Q: What surface does the binder cover?

A: A largely hydrophobic patch of helices and loops on the BTB domain of human Inhibitor of Bruton tyrosine kinase. Every structure and binding verdict here comes from computation, not experiment.

Q: The target sequence is: HDVTFQVGNRLFPAHKYILAVHSDFFQKLFLSDGNTSEFTDIYQKDEDSAGCHLFVVEKVHPDMFEYLLQFIYTDTCDFLT

The starting nanobody, numbered sequentially rather than by an antibody scheme, is: QVQLQESGGGLVQAGGSLRLSCTVSGRTYSISATGWFRQAAGKGREFVAAMQWGNGPPYHTDSVKGRFTISKDSAKNTMYLQMNSLKPEDTAVYYCAHLDLYLGGGRLRLDYNWGQGTQVTVSS

In silico complex, binder last:
Amino acid sequence: HDVTFQVGNRLFPAHKYILAVHSDFFQKLFLSDGNTSEFTDIYQKDEDSAGCHLFVVEKVHPDMFEYLLQFIYTDTCDFLT
Amino acid sequence: QVQLQESGGGLVQAGGSLRLSCTVSGRTYSISATGWFRQAAGKGREFVAAMQWGNGPPYHTDSVKGRFTISKDSAKNTMYLQMNSLKPEDTAVYYCAHLDLYLGGGRLRLDYNWGQGTQVTVSS
């Protein structure tokens, strides 16, 4: 994992490459290099020099965010069960 | 901006059926999902079902699997929740929610919106 999303009290570790390949939103987010001033309700905490970036996602229910991430990751995953 | 309008709630006897509708105006072609939450009196909002507007599987929470079915009509920008075999414990305000990874209008955002809710009451 090279990125983590904090949504409320929940943490979602993820992979920048997977998200960016499937989503222009995430591609632009990760290319912003910590400058999230163009983004609303998502911002990067200044704690990324350790090789893992932390983004805070505001106002979104964690279960909905989880569903969206799982959809992006879904290929042959058994997430349907 | 995305706007949501719910309809289809009401009073129904146990064992009955209702179909909820959520029209999602202003939806983009970005990655997005629309889903249903419900809130019973004195409880938090519970995630019930969700579906994205592209290909991919729906989600249903365990307590409604086999009874509720989420579906969509992309031409009408409408997401449906078909609720069958309703039980008194399904009584709640049902909210439609939409999460969009928005890429337009000079702004990049997580566009997250709720409807105003529709009451579903299941009498025993």
């Amino acid at each position: 994992h090279d990125v983590t999303f904090q949504v409320g009290n929940r943490l979602f570790p993820a992979h920048k490459y997977i998200l960016a390949v499937h989503s222009d939103f995430f591609q632009k987010l990760f290319l912003s290099d910590g400058n999230t001033s163009e983004f609303t309700d998502i911002y990067q905490k200044d704690e990324d020099s350790a090789g893992c970036h932390l983004f805070v996602v505001e106002k979104v229910h964690p279960d909905m965010f989880e569903y969206l991430l799982q959809f992006i990751y879904t290929d042959t995953c058994d997430f349907l069960t | 901006q995305v706007q949501l309008q719910e309809s289809g709630g009401g009073l129904v006897q146990a064992g009955g059926s209702l179909r909820l509708s959520c029209t999602v105006s202003g939806r983009t072609y970005s990655i997005s999902a629309t889903g249903w939450f419900r809130q019973a009196a004195g409880k938090g909002r519970e995630f019930v079902a969700a579906m994205q507007w592209g290909n991919g599987p729906p989600y249903h929470t365990d307590s409604v699997k086999g009874r509720f079915t989420i579906s969509k009509d992309s031409a009408k920008n409408t997401m449906y929740l078909q609720m069958n075999s309703l039980k008194p414990e399904d009584t709640a305000v049902y909210y439609c929610a939409h999460l969009d990874l928005y890429l337009g209008g000079g702004r990049l955002r997580l566009d997250y919106n709720w409807g105003q809710g529709t009451q579903v009451t299941v009498s025993s």

How do they meet?

A: The binder's CDR2 gathers around target Y67, while its CDR3 lies across target F25, M64 and L68 and pairs backbones with target E38 and T40. Each mutant is compared with the parent sequence, the best design so far.

Q: Would a mutant with A33E, P57V, L99W and L108T be preferred over the parent sequence?

A: No, the parent is predicted to bind far better. The mutant cannot be placed reliably. Binder A33 rests against target Y67, and L99 against target V60, M64 and L68, so charge or bulk may fit poorly there, but no edit is isolated.

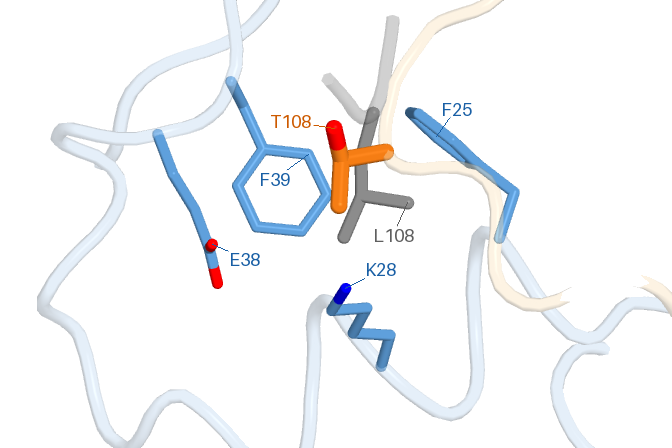
L108T near target F25, K28, E38 and F39, with the old side chain gray, the new one orange and target residues blue. These views use one predicted model apiece and draw its polar contacts as dashes; some don't hold up in repeat predictions, and the text doesn't count them.

Q: What happens to affinity with Q52F and L99K?

A: Predicted affinity falls sharply, and the pose becomes uncertain. Lysine brings charge to the hydrophobic site of binder L99, a plausible cost. Replacing binder Q52, beside target Y67 and F71, could also contribute.

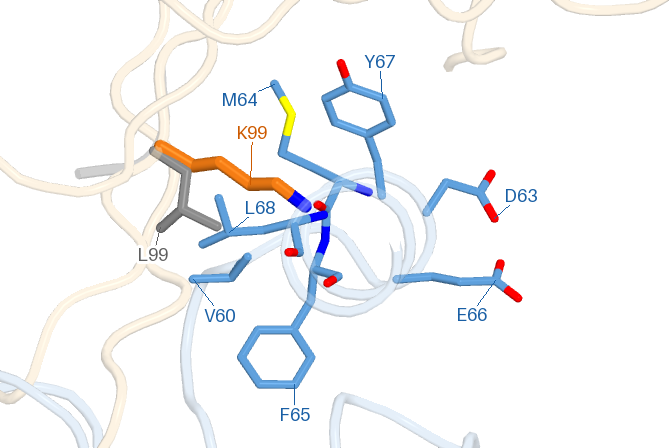
L99K laid onto the earlier pose, near target V60, M64 and L68.

Q: Would the nanobody bind better or worse after M51L, N55I, L101N and L103K?

A: Much worse, the prediction suggests, with no dependable pose. Binder L101 and L103 cover target F25, and L101 also reaches F26 and L68. Polar replacements probably suit these greasy neighbors badly, though the peripheral CDR2 edits come along too.

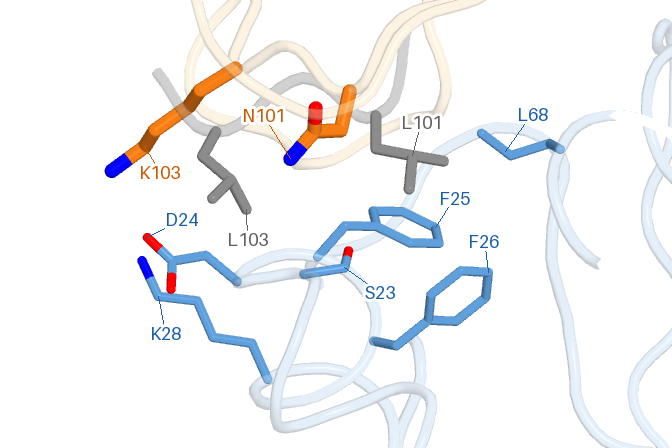
L101N and L103K near target D24, F25, F26 and L68.

Q: Give me a call on Y112D: keep, cut or indifferent?

A: Cut; predicted binding worsens. The CDR3 tyrosine lies against target K59, V60 and M64, whereas aspartate makes no lasting contact. A short, charged side chain apparently cannot replace the ring.

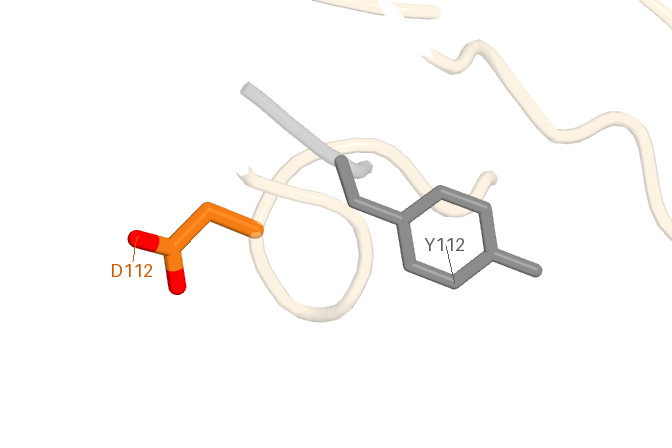
Y112D with the old binder laid onto the new pose, and no target residue close enough to draw.

Q: How would P57L and R109L change the interaction?

A: They are expected to weaken it. Binder position 57 keeps its backbone hydrogen bond to target Y67, but leucine at 109 only grazes target T40, where arginine sits closely. That loss, or losing proline's rigidity, may be responsible.

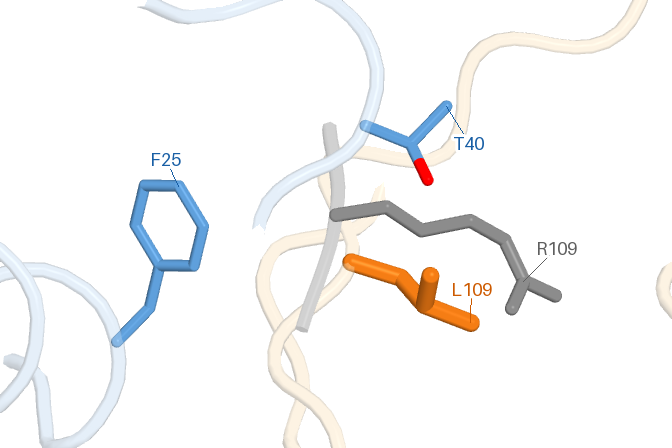
R109L near target F25 and T40.

Q: Would Y112F be preferred over the parent sequence?

A: Yes, it is predicted to bind better, and it carries forward. Phenylalanine keeps the contacts with target K59, V60 and M64 and adds H61, while binder L110 gains target F65. Without its hydroxyl, the ring seems to settle better into this mostly nonpolar site.

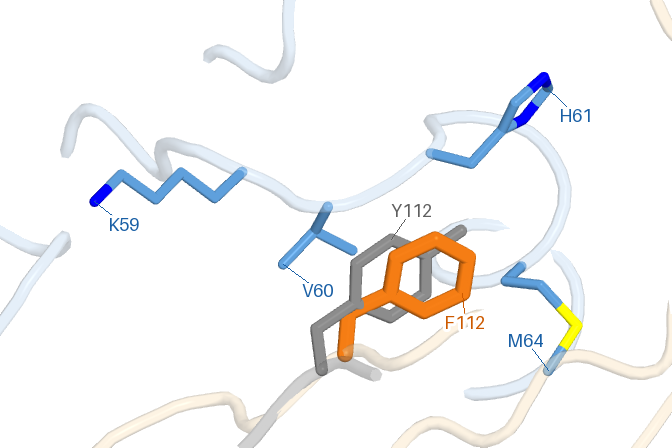
Y112F among target K59, V60, H61 and M64.

Q: What happens to affinity with G35H?

A: Modelled affinity drops steeply, and no trustworthy pose emerges. This CDR1 glycine only brushes target M64. There may be no room for a side chain, or the nanobody's own fold may depend on glycine here.

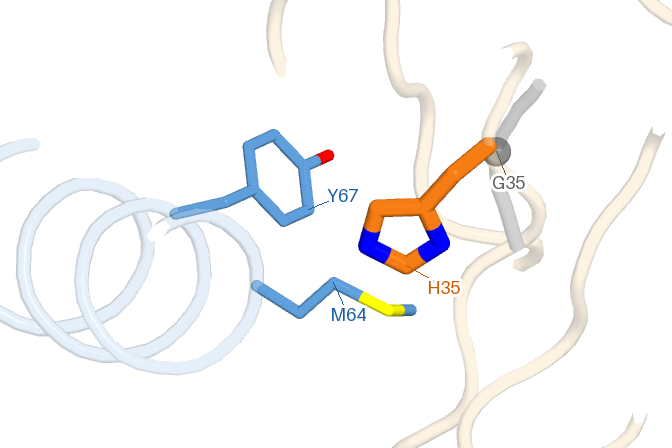
G35H near target M64 and Y67.

Q: Better or worse after P58D, L101Y, R107Y and L110F?

A: Far worse in the prediction, with the placement unresolved. Binder L101 and L110 both nestle against target F25, where larger rings might crowd. The arginine that hydrogen-bonds to the backbone of target S37 and F39 also goes, so blame cannot be assigned.

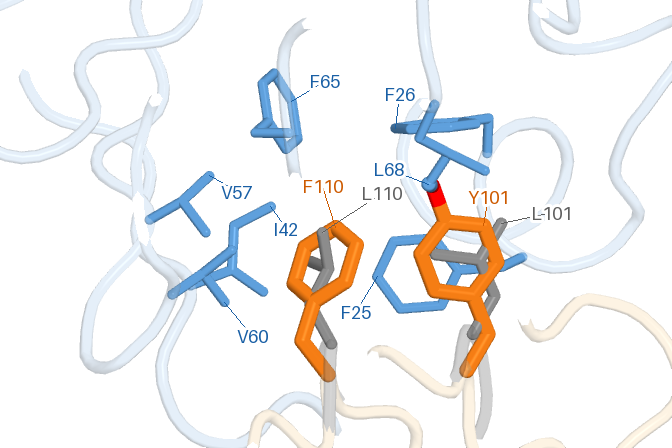
L110F and L101Y near target F25, F26, V57, F65 and L68.

Q: Keep, cut or indifferent on L103W?

A: Indifferent; predicted binding is flat, so the parent stays. Tryptophan retains target D24 and K28 but loses F25, and binder L108 loses its backbone bond to target T40. New contacts, including binder L99 with target F65, may compensate.

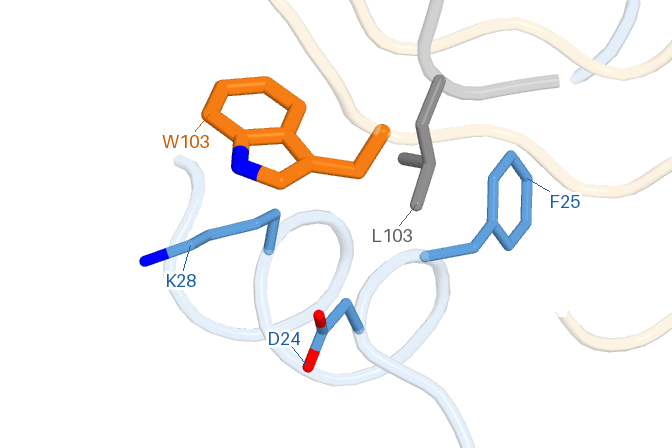
L103W beside target D24, F25 and K28.

Q: How would P57V, L99V, L101F and R107F change the interaction?

A: They would weaken it greatly, by prediction, leaving no credible pose. Shrinking binder L99 and enlarging L101 could spoil their fit around target L68. Binder R107's side-chain hydrogen bonding is removed too, and the effects cannot be separated.

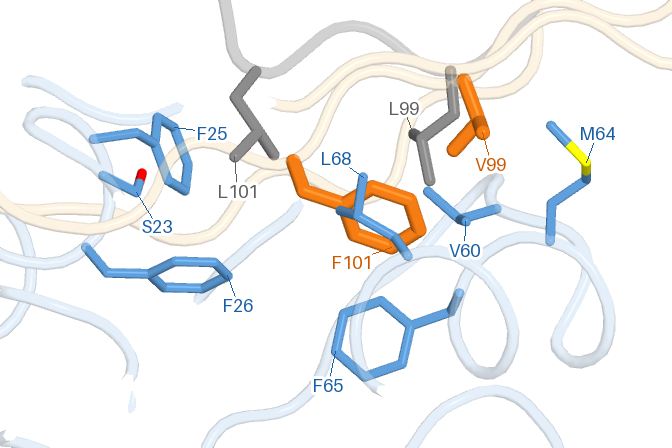
L101F and L99V laid onto the earlier pose, near target F25, F26, M64 and L68.

Q: Would the mutant with T34M, M51Y, R107S and L108Y be preferred?

A: No; neither is predicted to bind better, and the parent stays. Binder positions 34 and 51 remain marginal contacts. Serine gives up arginine's hydrogen bonds, while tyrosine at 108 preserves backbone pairing with target E38 and T40 and adds side-chain contact with E38. Binder R107 thus looks dispensable, at least in this combination.

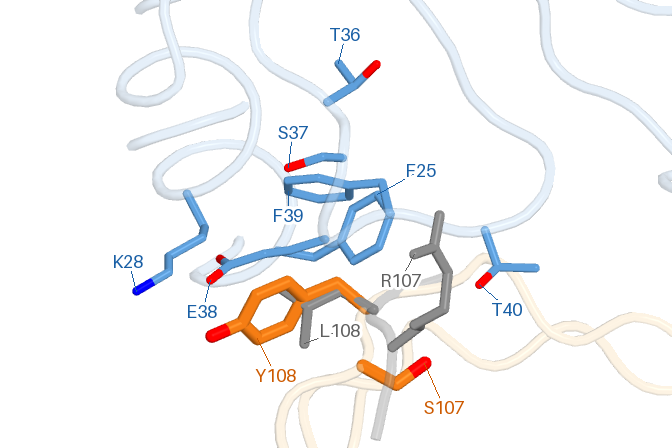
L108Y and R107S near target K28, S37, E38, F39 and T40.

Q: What happens to affinity with Q52T and L108G?

A: Computed affinity rises, and both edits carry forward. Threonine keeps the backbone bond to target Y67 and also nestles against that residue. Glycine loses leucine's contacts with target K28 and F39 but retains the backbone pairing, and binder R107 gains a salt bridge to target E38. Either edit could explain the gain.

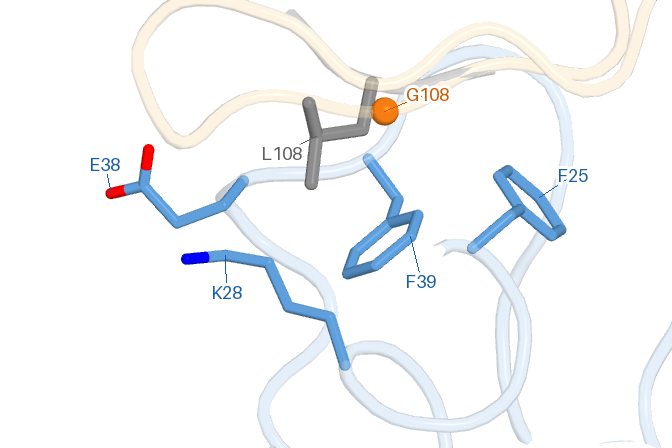
L108G near target F25, K28, E38 and F39.

Q: Better or worse after T52I, L99G, L103F and G108S?

A: Much worse, according to the prediction. Glycine at 99 abandons target V60 and M64 and scarcely reaches L68, while phenylalanine at 103 only skims target D24 and F25. Serine hydrogen-bonds to target K28 but loses the backbone bond to E38, and isoleucine loses its close fit against target Y67. Lost hydrophobic contact is a likely contributor.

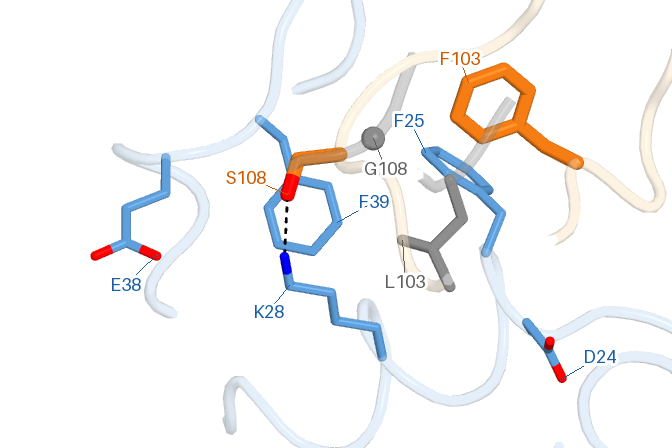
G108S and L103F near target D24, F25, K28, E38 and F39.

Q: Your call on T34S, D100G, G104A and G108D?

A: Keep them all; predicted binding improves, making this the parent sequence. Aspartate at 108 forms a salt bridge with target K28, touches F39 and keeps the backbone pairing, though it sits near the like-charged target E38. Binder R107 trades its salt bridge with E38 for a backbone bond. The K28 bridge is an appealing explanation, but the other edits, despite little target contact, could help by shaping the loops.

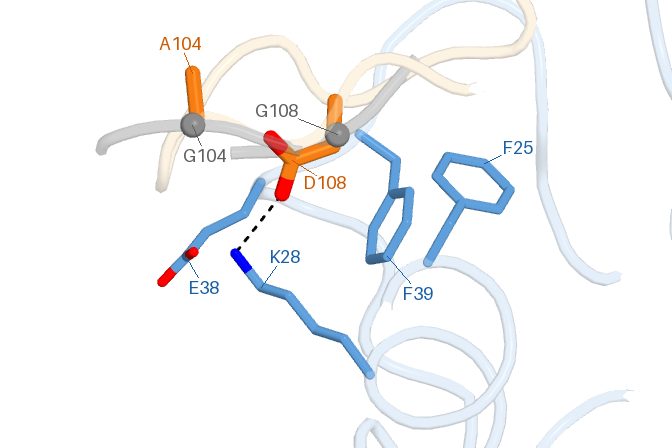
G108D and G104A near target F25, K28, E38 and F39.

Q: How would T52L and F112L change the interaction?

A: The prediction is that they weaken it. Leucine at 112 holds target V60 and H61 but loses M64, perhaps for lack of the ring's reach. Leucine at 52 adds contact with target Y67, while binder I31 loses target F71, so either edit may contribute.

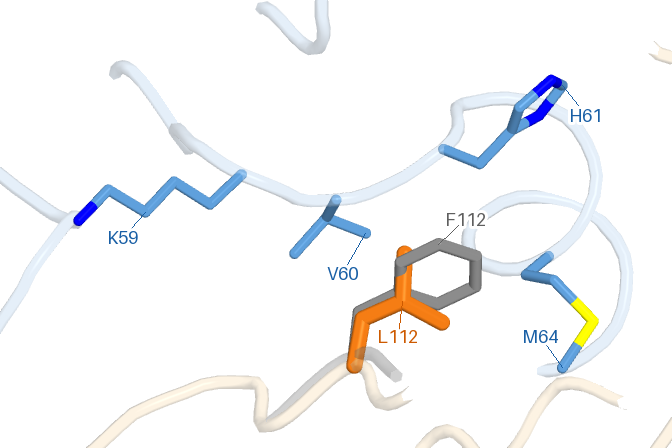
F112L near target K59, V60, H61 and M64.

Q: Would Y102F with D108P be preferred?

A: No, the parent is expected to bind better. Binder position 102 hardly meets target F25 either way. Proline touches target F25, K28 and L29 but forfeits the salt bridge and the backbone bonds to target E38 and T40. Lacking an amide hydrogen, it plausibly disrupts that pairing.

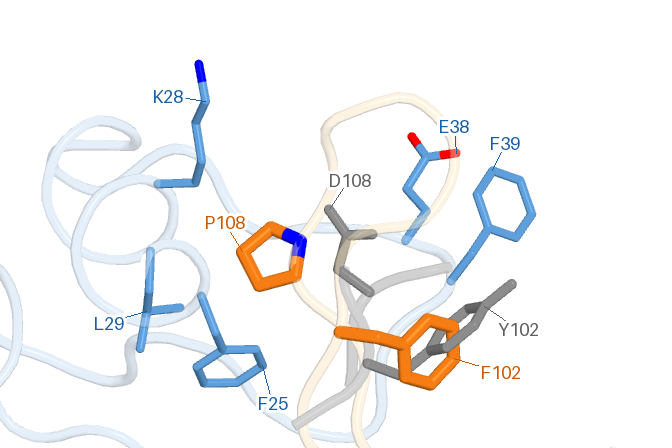
D108P and Y102F near target F25, K28, L29, E38 and F39.

Q: What happens to affinity with G35D, G56V, Y59P and L103I?

A: Predicted affinity plunges, and the binding geometry is uncertain. Binder Y59 gives up a ring that meets target Y67, and position 35 acquires charge near target M64. Changes at binder G56, by target F71, and L103, by target F25, further obscure the cause.

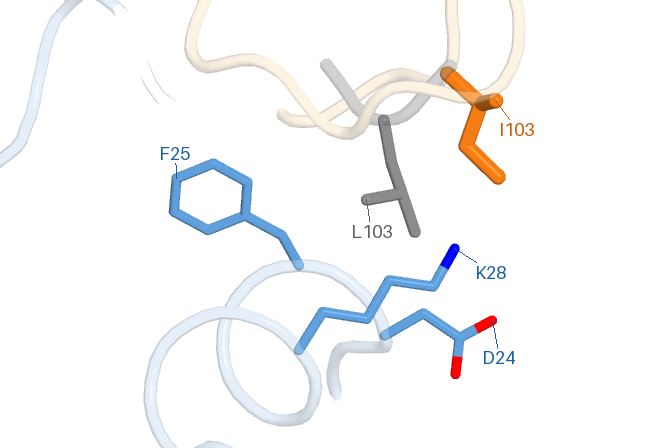
L103I near target D24, F25 and K28.

Q: Better or worse after T52W and F112Y?

A: Far worse, by prediction. Tyrosine keeps target V60, H61 and M64 but restores the hydroxyl disfavored earlier. Tryptophan spreads over target Y67, L68 and F71, while binder I31 loses L68 and F71. The bulky ring may displace its neighbor, though it is not tested alone.

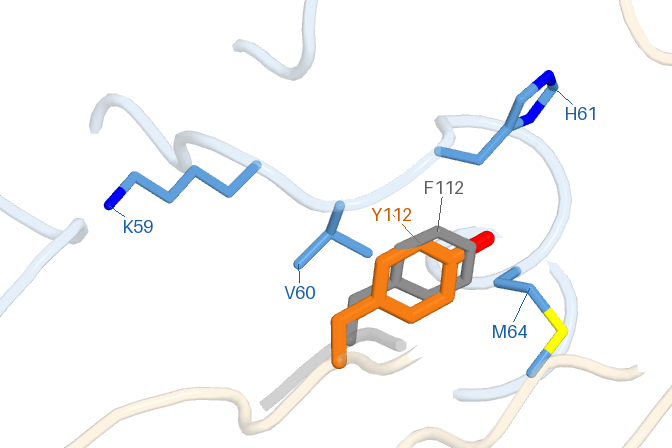
F112Y among target K59, V60, H61 and M64.

Q: Keep, cut or indifferent on G35P?

A: Cut; computed binding worsens greatly. Proline presses against target M64, but binder framework residues F37 and F47 both lose that methionine. As with histidine and aspartate, the site may lack room or need glycine's backbone freedom.

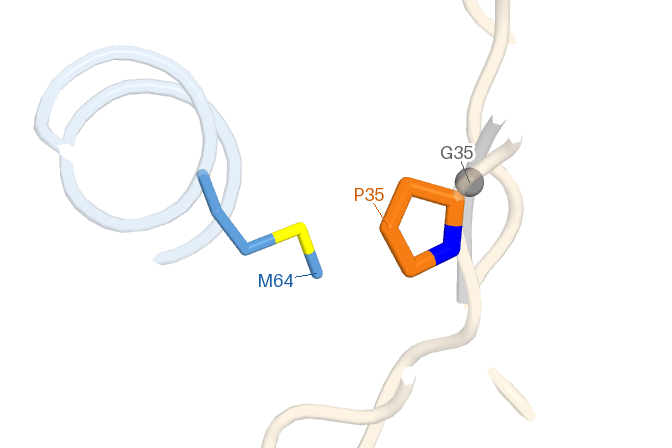
G35P beside target M64.

Q: Which design comes out best?

A: The one carrying T34S, Q52T, D100G, G104A, L108D and Y112F. It is predicted to bind far better than the start, with a confidently modelled interface.

Its sequence is: QVQLQESGGGLVQAGGSLRLSCTVSGRTYSISASGWFRQAAGKGREFVAAMTWGNGPPYHTDSVKGRFTISKDSAKNTMYLQMNSLKPEDTAVYYCAHLGLYLAGGRDRLDFNWGQGTQVTVSS

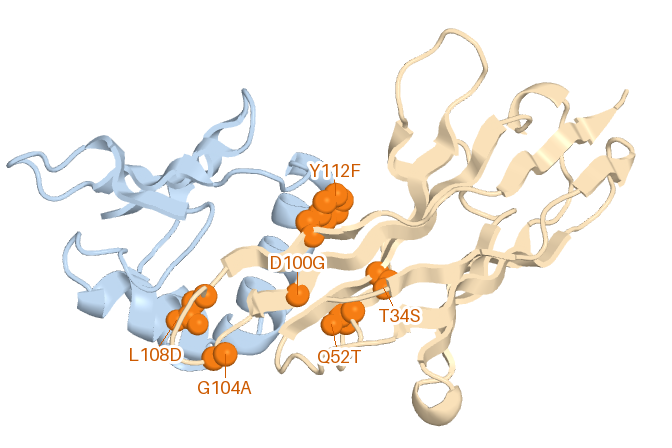
The final complex, with the target pale blue, the binder pale orange and side chains that differ from the start as orange spheres.

Q: What does this target want from a binder?

A: The predictions favor hydrophobic cover over target F25, V60, M64 and L68, supplied by binder leucines 99, 101 and 110 and the phenylalanine at 112. Support for those leucines comes from their contacts and from grouped edits, while phenylalanine beats tyrosine in isolation. Leucine suits binder 103, which also tolerates tryptophan.

Around target Y67 and F71, they favor a compact threonine at binder 52, with I31, P57 and Y59 retained. Binder 108 accepts varied side chains in designs that preserve its backbone pairing with target E38 and T40, and aspartate there adds a bridge to target K28.

They argue against replacing binder G35 or putting aspartate at 112 and, less certainly, against proline at 108, tryptophan at 52, and polar or resized side chains at 99 and 101.